# A helical minibinder against a Streptomyces Nudix hydrolase domain-containing protein

The starting design is a 66-residue minibinder whose two helices, joined by a short loop, lie against a helix and neighboring loops of a Nudix hydrolase domain-containing protein from Streptomyces. All structures and binding outcomes here are computed rather than measured.

Target sequence: MKKRVGSSPGVRTEGGGRGVVSRASPGAQSLNASGRPRSQGPRQVVAVILMWRGRIGLFKRSGSVQHDAGLWHCITGYLDADSDPVRQAIQEIWEETLLPARALEQLTAGPTLRLADPRGGPDWTVHTFLACTSQRRLTLNWEHKAYRWVRPGKLPQFDGQVAWLTDVLRAVDSLPSAKARDGVAS

Starting binder sequence: MTEEERDEAYIQRLQRRLTRAYRRILKEARGSVGFEEWLRLFEALADRVERILEEAAERLRRRRGR

The predicted pose of the binder on its target:
């Protein structure tokens, strides 16, 4: 249930999982020369910081997930190579919280991060997003057992965060707020 | 485990099955149609799931209140 909240993604975390802790394992893929599975491109995920009234949504991973159980994270999901990150983010938000796209006052793409795999595999490509909702109440799926709306200034006091969370938060914090008002940017 | 907790677990399992059933449709549509068309399909499916879950939860609440 417990994973240490480690440093930024440029630093390997011990026992950190695959860096994406809310999705099922990658499916069957083509194999590399060593016989290890590989996708047709880098491993790709979407990571969404969901906000309500200036508070950041943190989601406590259930005891039934494979890695980072009991740690707090943002909304994440796998993205197939050459797929559409914006539509995947909309779909992941819905699957994990039952918020439809119409409940989002904002969905803005942030920078794409390249994060090292703590287990030595291919780097992860992380498509970051900032989403805002007017709906305080969420309906979580089985992957999370609790959620909290946390003011950004209180985050350092919030123990048990998945290591990537800080990097995603930093990425979306750089977004121009004036442009976020027009919804999804490509 | 309380009856309410069992009912909540049932709704979560139903939610998982419903969203998984629509996941493939939404993924395939991402490659086939433009964003506005995809969004209309997504919202229609999201509305259907919401309705099904609300009806199931209400049915369970009525059963407990009897």
């Amino acid at each position: 249930m417990k994973k240490r909240v480690g440093s930024s993604p440029g630093v390997r975390t011990e026992g950190g999982g695959r860096g994406v802790v809310s999705r099922a394992s990658p499916g069957a893929q083509s194999l590399n020369a060593s016989g290890r599975p590989r996708s047709q491109g880098p491993r790709q995920v979407v990571a969404v910081i969901l906000m309500w009234r200036g508070r950041i949504g943190l989601f406590k991973r259930s005891g039934s997930v494979q890695h980072d159980a009991g740690l707090w994270h943002c909304i994440t999901g796998y993205l197939d190579a050459d797929s559409d990150p914006v539509r995947q983010a909309i779909q992941e938000i819905w699957e994990e919280t039952l918020l439809p796209a119409r409940a989002l006052e904002q969905l803005t793409a942030g920078p794409t991060l390249r994060l090292a795999d703590p287990r030595g595999g291919p780097d992860w490509t992380v498509h970051t997003f900032l989403a805002c909702t007017s709906q305080r109440r969420l309906t979580l799926n089985w992957e999370h057992k609790a959620y909290r709306w946390v003011r950004p200034g209180k985050l350092p006091q919030f123990d048990g965060q998945v290591a990537w969370l800080t990097d995603v938060l930093r990425a979306v914090d750089s977004l121009p707020s004036a442009k976020a008002r027009d919804g999804v940017a490509s | 485990m309380t009856e309410e907790e069992r009912d909540e677990a049932y709704i979560q399992r139903l939610q998982r099955r419903l969203t998984r059933a629509y996941r493939r449709i939404l993924k395939e549509a991402r490659g086939s149609v433009g964003f506005e068309e995809w969004l209309r399909l997504f919202e229609a499916l999201a509305d259907r799931v919401e309705r099904i879950l609300e009806e199931a939860a209400e049915r369970l609440r009525r059963r407990r209140g009897r």

The target's Trp94 sits among binder residues Thr19 and Tyr22 of helix 1 and Phe42, Ala46 and Val49 of helix 2. Near the binder's loop, its Phe35 and Trp38 rest against target Arg87 and Ile90. Salt bridges flank this largely nonpolar center. On one side, binder Arg23 pairs with target Glu95 and binder Lys27 with target Asp80; on the other, binder Glu43, Asp47 and Glu50 gather around target Arg102.

Each mutant adds one edit to the running best, initially the starting design, and is compared with it.

## Helix 2 against target Trp94

Val49Leu is predicted to bind far more weakly. The binder's valine touches target Trp94, whereas the leucine mutant cannot be placed on the target with confidence. Both side chains are nonpolar, so the likely difficulty is shape: leucine reaches farther and may crowd the indole ring.

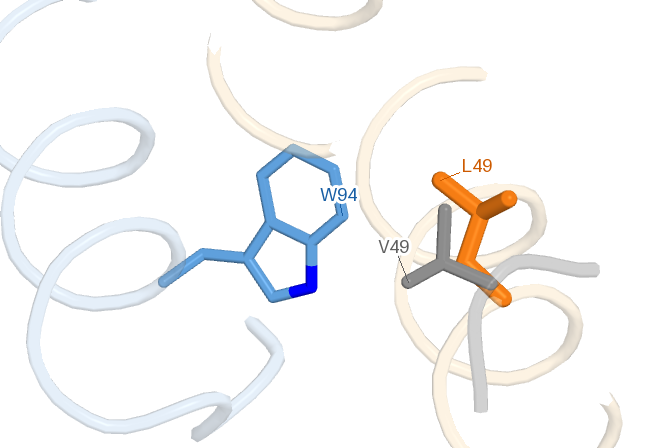
Val49Leu beside target Trp94, with the mutant laid onto the earlier pose, the old side chain in gray, the new one in orange and the target in blue. Here and below, any dashes link polar atoms that lie close in one sampled model; the text goes by what most predictions agree on, which may be fewer bonds.

Ala46Tyr is computed to be strongly unfavorable. Alanine meets target Trp94 with only a methyl group, and with tyrosine no reliable complex emerges. The helix probably passes too close to the target here to admit an aromatic ring.

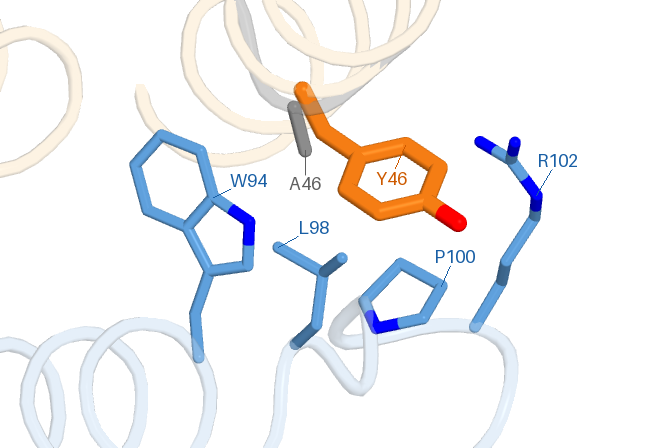
Ala46Tyr with target Trp94, Leu98, Pro100 and Arg102.

Phe42Ile underperforms in silico by a wide margin. The phenyl ring spans target Ile90, Trp94, Pro100 and Ala101. Isoleucine keeps Ile90 and Trp94 and adds Gln91, but no longer reaches the loop residues. Elsewhere, binder Leu39 meets target Ile90 and binder Glu43 meets target Pro100, while binder Lys27 stops resting against target Asp80. A broad, flat ring seems better suited to bridging the target's helix and loop.

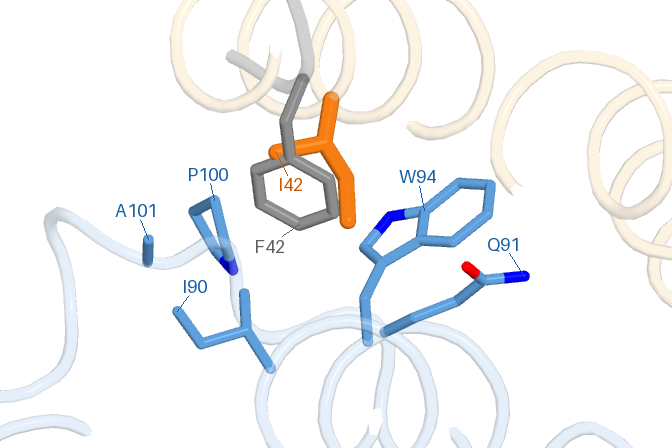
Phe42Ile among target Ile90, Gln91, Trp94, Pro100 and Ala101.

## The binder's loop beside target Arg87

Val33Gln gives a much poorer predicted binder. Binder Val33 hydrogen-bonds to target Arg87 through the backbone, which glutamine could also do, yet the mutant has no dependable placement. The contacts do not explain the loss, though valine may help shape the loop.

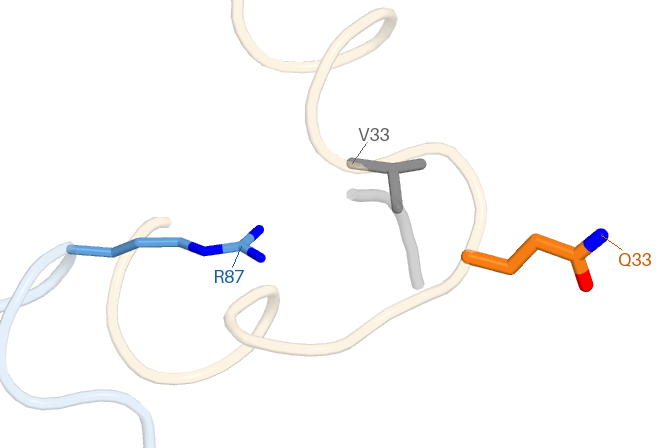
Val33Gln laid onto the earlier pose, next to target Arg87.

Gly34Trp is also computed to be highly unfavorable. Glycine only grazes target Arg87, and tryptophan leaves the binding geometry uncertain. The turn may lack room for so bulky a side chain.

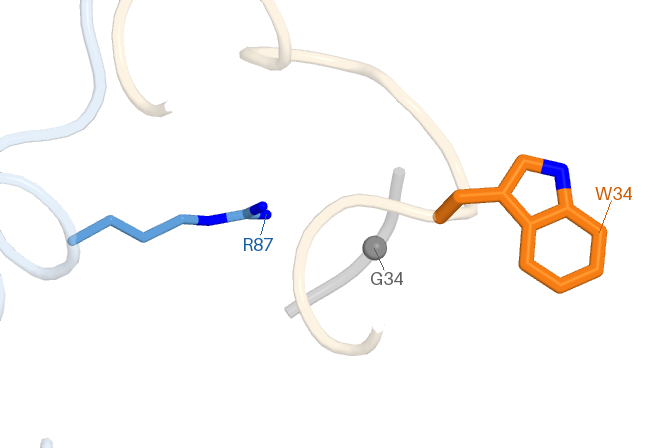
Gly34Trp laid onto the earlier pose, with target Arg87.

## The charged flanks and the rim

With Glu50Leu, predicted binding is far weaker. The binder's glutamate forms a salt bridge with target Arg102, which leucine cannot do, and the mutant finds no well-defined position. This flank appears to need charge more than added nonpolar surface. The starting design remains the running best.

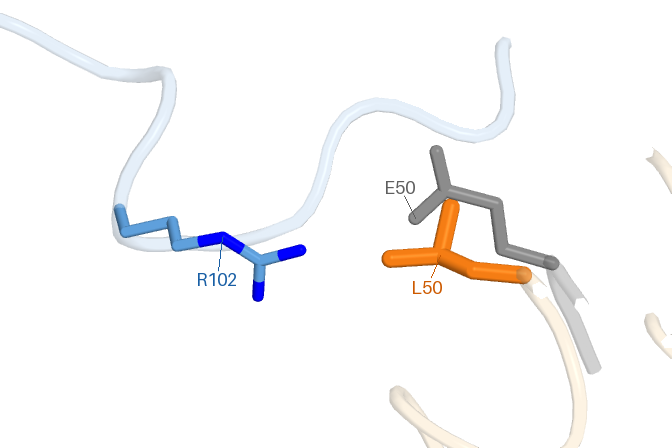
Glu50Leu laid onto the earlier pose, facing target Arg102.

Arg30Glu is predicted to bind more tightly and becomes the running best. Arginine lies along target Arg87 and hydrogen-bonds to target Gln88 and Gln91. Glutamate gives up those bonds, stays against Arg87, touches target Ser83 and accepts a hydrogen bond from the backbone of target Asp84. Binder Arg23 also gains a salt bridge to target Glu92, and binder Lys27 a hydrogen bond to target Ser83. These gains, with the removal of a positive charge beside Arg87, plausibly outweigh the new repulsion from the Asp84 side chain.

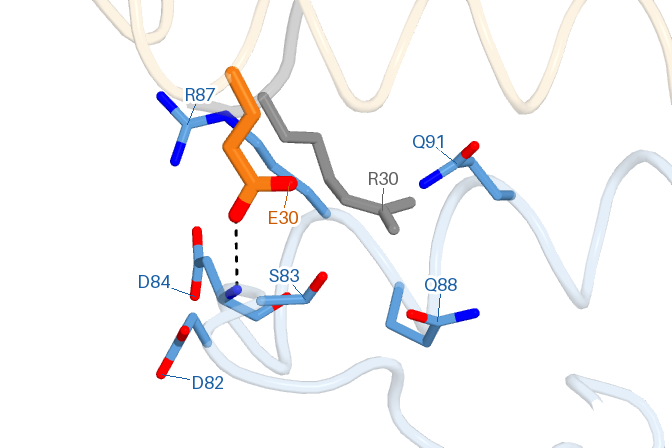
Arg30Glu with target Asp82, Ser83, Asp84, Arg87, Gln88 and Gln91.

Arg16Lys is computed to be roughly neutral and is not kept. Either residue leans on target Trp142, suggesting that both long, positively charged side chains suit this aromatic surface.

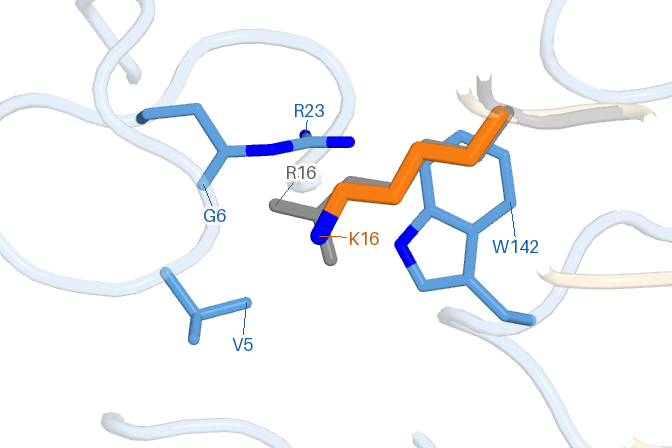
Arg16Lys with the old binder laid onto the new pose, showing target Val5, Gly6, Arg23 and Trp142.

Lys27Gln underperforms severely in silico. In the running best, the lysine lies against target Asp80 and hydrogen-bonds to target Ser83; with glutamine, the complex is too uncertain to interpret. Glutamine can form hydrogen bonds, but it is shorter and uncharged, which probably makes it a poorer match for this acidic loop.

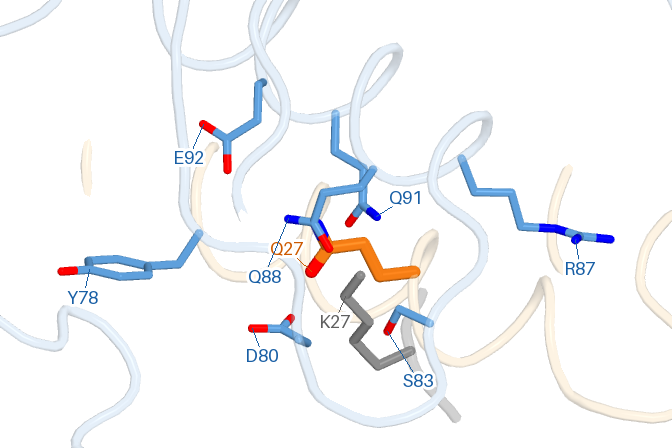
Lys27Gln laid onto the earlier pose, among target residues including Asp80, Ser83, Gln88 and Glu92.

Gly34Asp leaves predicted binding about the same, and glycine stays. Aspartate likewise only brushes target Arg87, while binder Lys27 loses its hydrogen bond to target Ser83. Glycine thus appears dispensable, which supports bulk as the explanation for the tryptophan result.

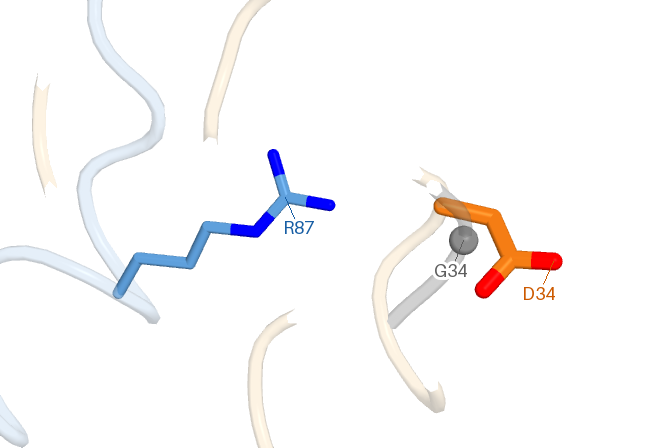
Gly34Asp near target Arg87.

Leu53Val is a poorer predicted binder and is set aside. Leucine makes glancing contact with target Leu98, whereas valine makes no consistent contact, and the salt bridge from binder Arg23 to target Glu92 disappears. So marginal a contact explains little; valine's lower helix propensity may contribute.

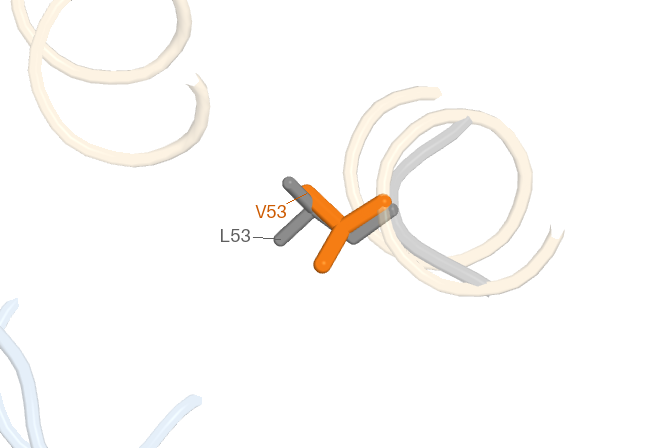
Leu53Val with the old binder laid onto the new pose and no target residue close enough to draw.

Arg20Glu outperforms the running best in silico and is carried forward with Arg30Glu. Neither side chain steadily touches the target, although binder Gln12 gains a hydrogen bond to the backbone of target Leu140. The effect is presumably indirect. Position 20 lies among the binder's own Arg16, Arg17, Arg23 and Arg24, where glutamate could steady the helix by replacing repulsion with attraction.

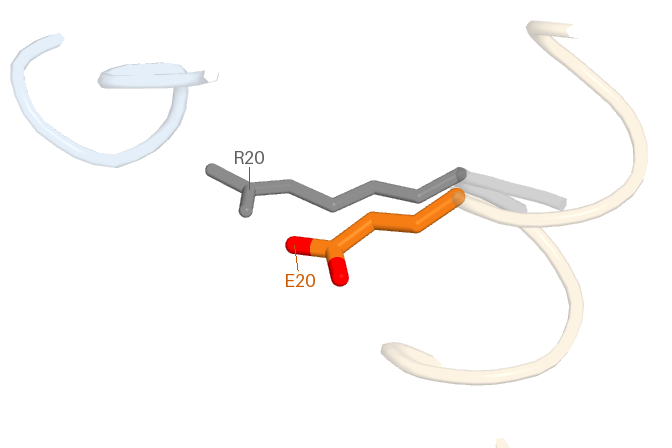
Arg20Glu, with no target residue close enough to draw.

## The aromatic contacts and their polar neighbors

Phe35Ala is predicted to bind more weakly. The ring covers target Val86, Arg87 and Ile90, while alanine scarcely reaches Arg87. Binder Glu30 gains a backbone hydrogen bond to that arginine, but binder Gln12 loses its bond to target Leu140 and binder Lys27 its packing against target Asp80. Uncovering the nonpolar patch is the likely cost.

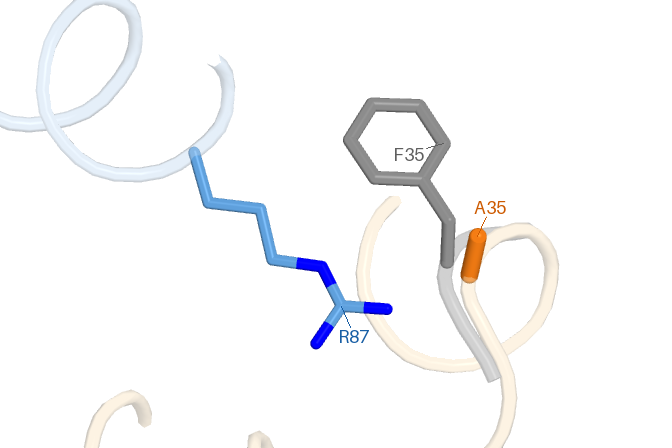
Phe35Ala with the old binder laid onto the new pose, beside target Arg87.

Lys27Ser is computed to be unfavorable. In the running best, lysine forms a salt bridge with target Asp80 and a hydrogen bond with target Ser83; serine holds no lasting contact. Binder Phe42 picks up target Gln91, but binder Gln12 and Tyr22 lose their links to target Leu140 and Trp94, respectively. Together with the glutamine mutant, this suggests that polarity alone cannot replace lysine's reach and charge.

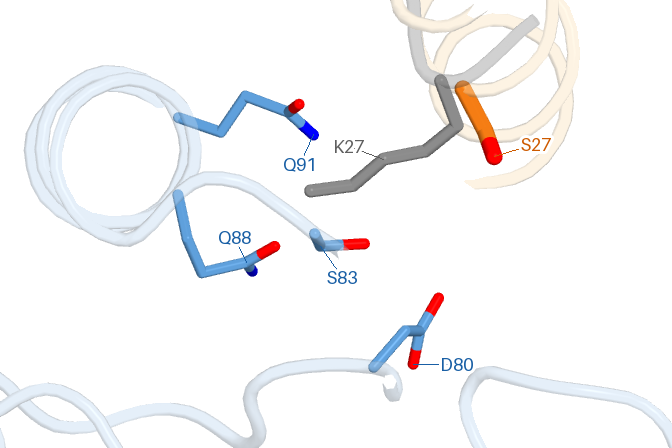
Lys27Ser with target Asp80, Ser83, Gln88 and Gln91.

Glu43Gln underperforms in silico. Like glutamate, glutamine fits against target Ala101 and Arg102 and hydrogen-bonds to their backbone, but it lacks the salt bridge to Arg102. Because the shape and other contacts are preserved, the comparison points to the value of the negative charge itself.

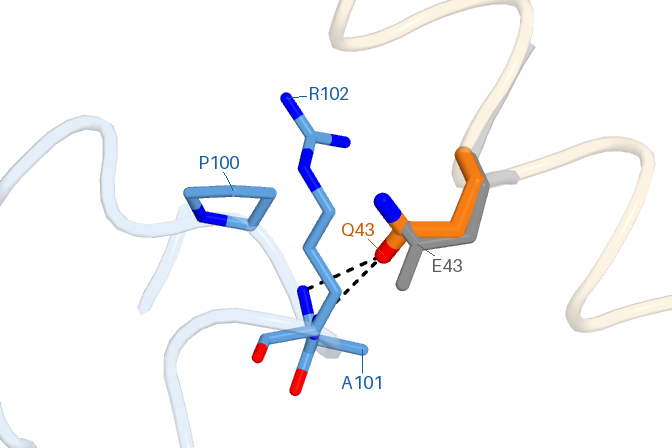
Glu43Gln beside target Pro100, Ala101 and Arg102.

Tyr22Leu yields a poorer predicted binder. Leucine keeps tyrosine's contact with target Trp94, and binder Thr19 gains one with target Glu95. However, binder Phe42 parts from target Ala101 and binder Gln12 loses its bond to target Leu140. The branched side chain may shift how the helices sit around the indole.

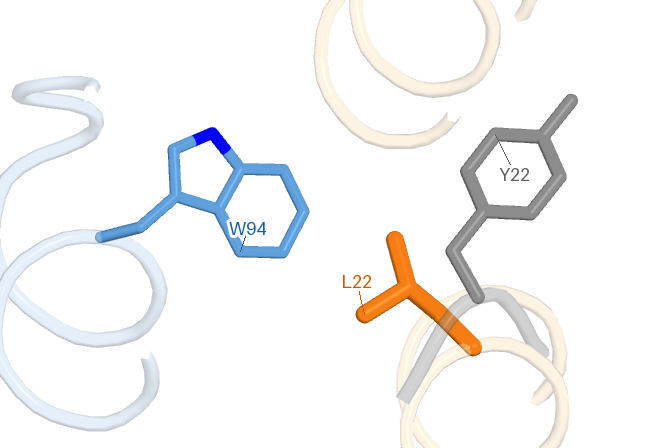
Tyr22Leu against target Trp94.

Glu43Leu is predicted to bind far more weakly, so the running best is unchanged. Leucine only skims target Pro100 and Arg102, forfeiting both the salt bridge and the backbone hydrogen bonds. Binder Gln12, Gln15 and Lys27 also lose contacts with target Leu140, Leu98 and Asp80, respectively. The smaller penalty for glutamine suggests that hydrogen bonding and charge each contribute here.

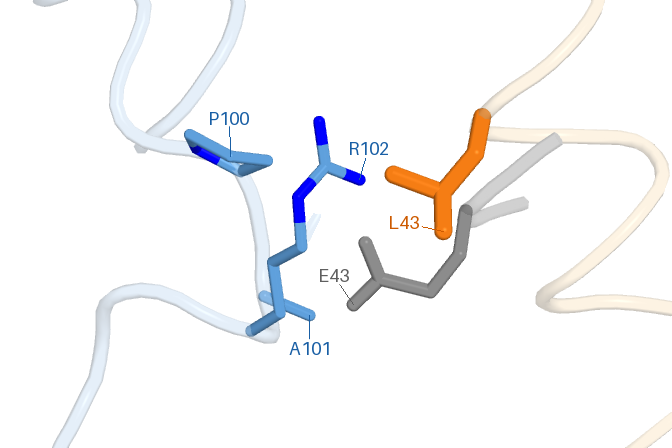
Glu43Leu beside target Pro100, Ala101 and Arg102.

Tyr22Ala is computed to be favorable and is kept. Alanine touches target Trp94 as tyrosine does, so the contacts alone do not explain the gain. Nor is smaller always better, since leucine underperforms tyrosine. One possibility is that alanine's compact methyl group and high helix propensity allow a close fit, while a flat ring is accommodated more easily than a branched chain.

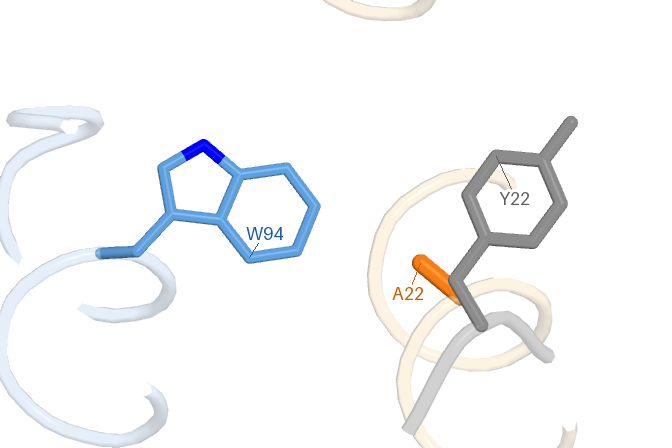
Tyr22Ala against target Trp94.

## The interface as a whole

The best design overall combines Arg20Glu, Tyr22Ala and Arg30Glu, and is predicted to bind far more tightly than the starting design.

Final binder sequence: MTEEERDEAYIQRLQRRLTEAARRILKEAEGSVGFEEWLRLFEALADRVERILEEAAERLRRRRGR

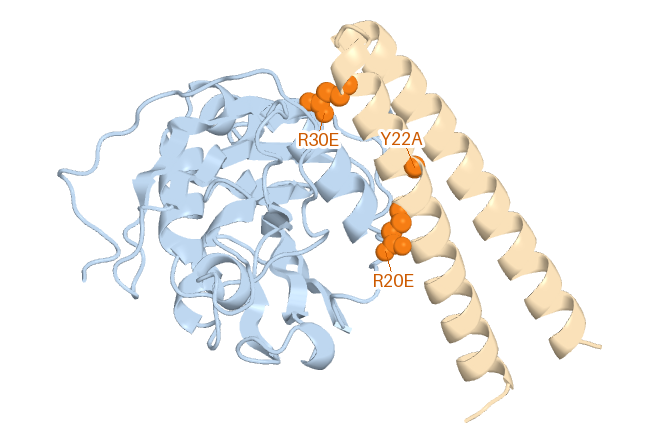
The final complex, with the target in pale blue, the binder in pale orange and the side chains that differ from the start as orange spheres.

This confidently modelled complex centers on target Trp94. Around it, the predictions favor compact nonpolar binder residues, with alanine at 22 and 46 and valine at 49. They favor aromatic rings where there is more surface to cover: Phe35 over target Val86, Arg87 and Ile90, and Phe42 between the target's helix and its Pro100 loop.

On the flanks, the predictions favor complementary charge. Binder glutamates at 43 and 50 face target Arg102, and binder Glu30 reaches the target's Ser83 and Asp84 while forming a salt bridge with Arg87 in the final model. Lysine or arginine serves at binder position 16. Glutamate at 20, lysine at 27, valine at 33 and leucine at 53 are each preferred to the alternatives tried, although none is among the final model's steady contacts.

The predictions disfavor larger side chains at binder positions 46 and 49, leucine at 22, tryptophan at 34, loss of either phenyl ring, and neutral replacements for the charges that face target Asp80 and Arg102.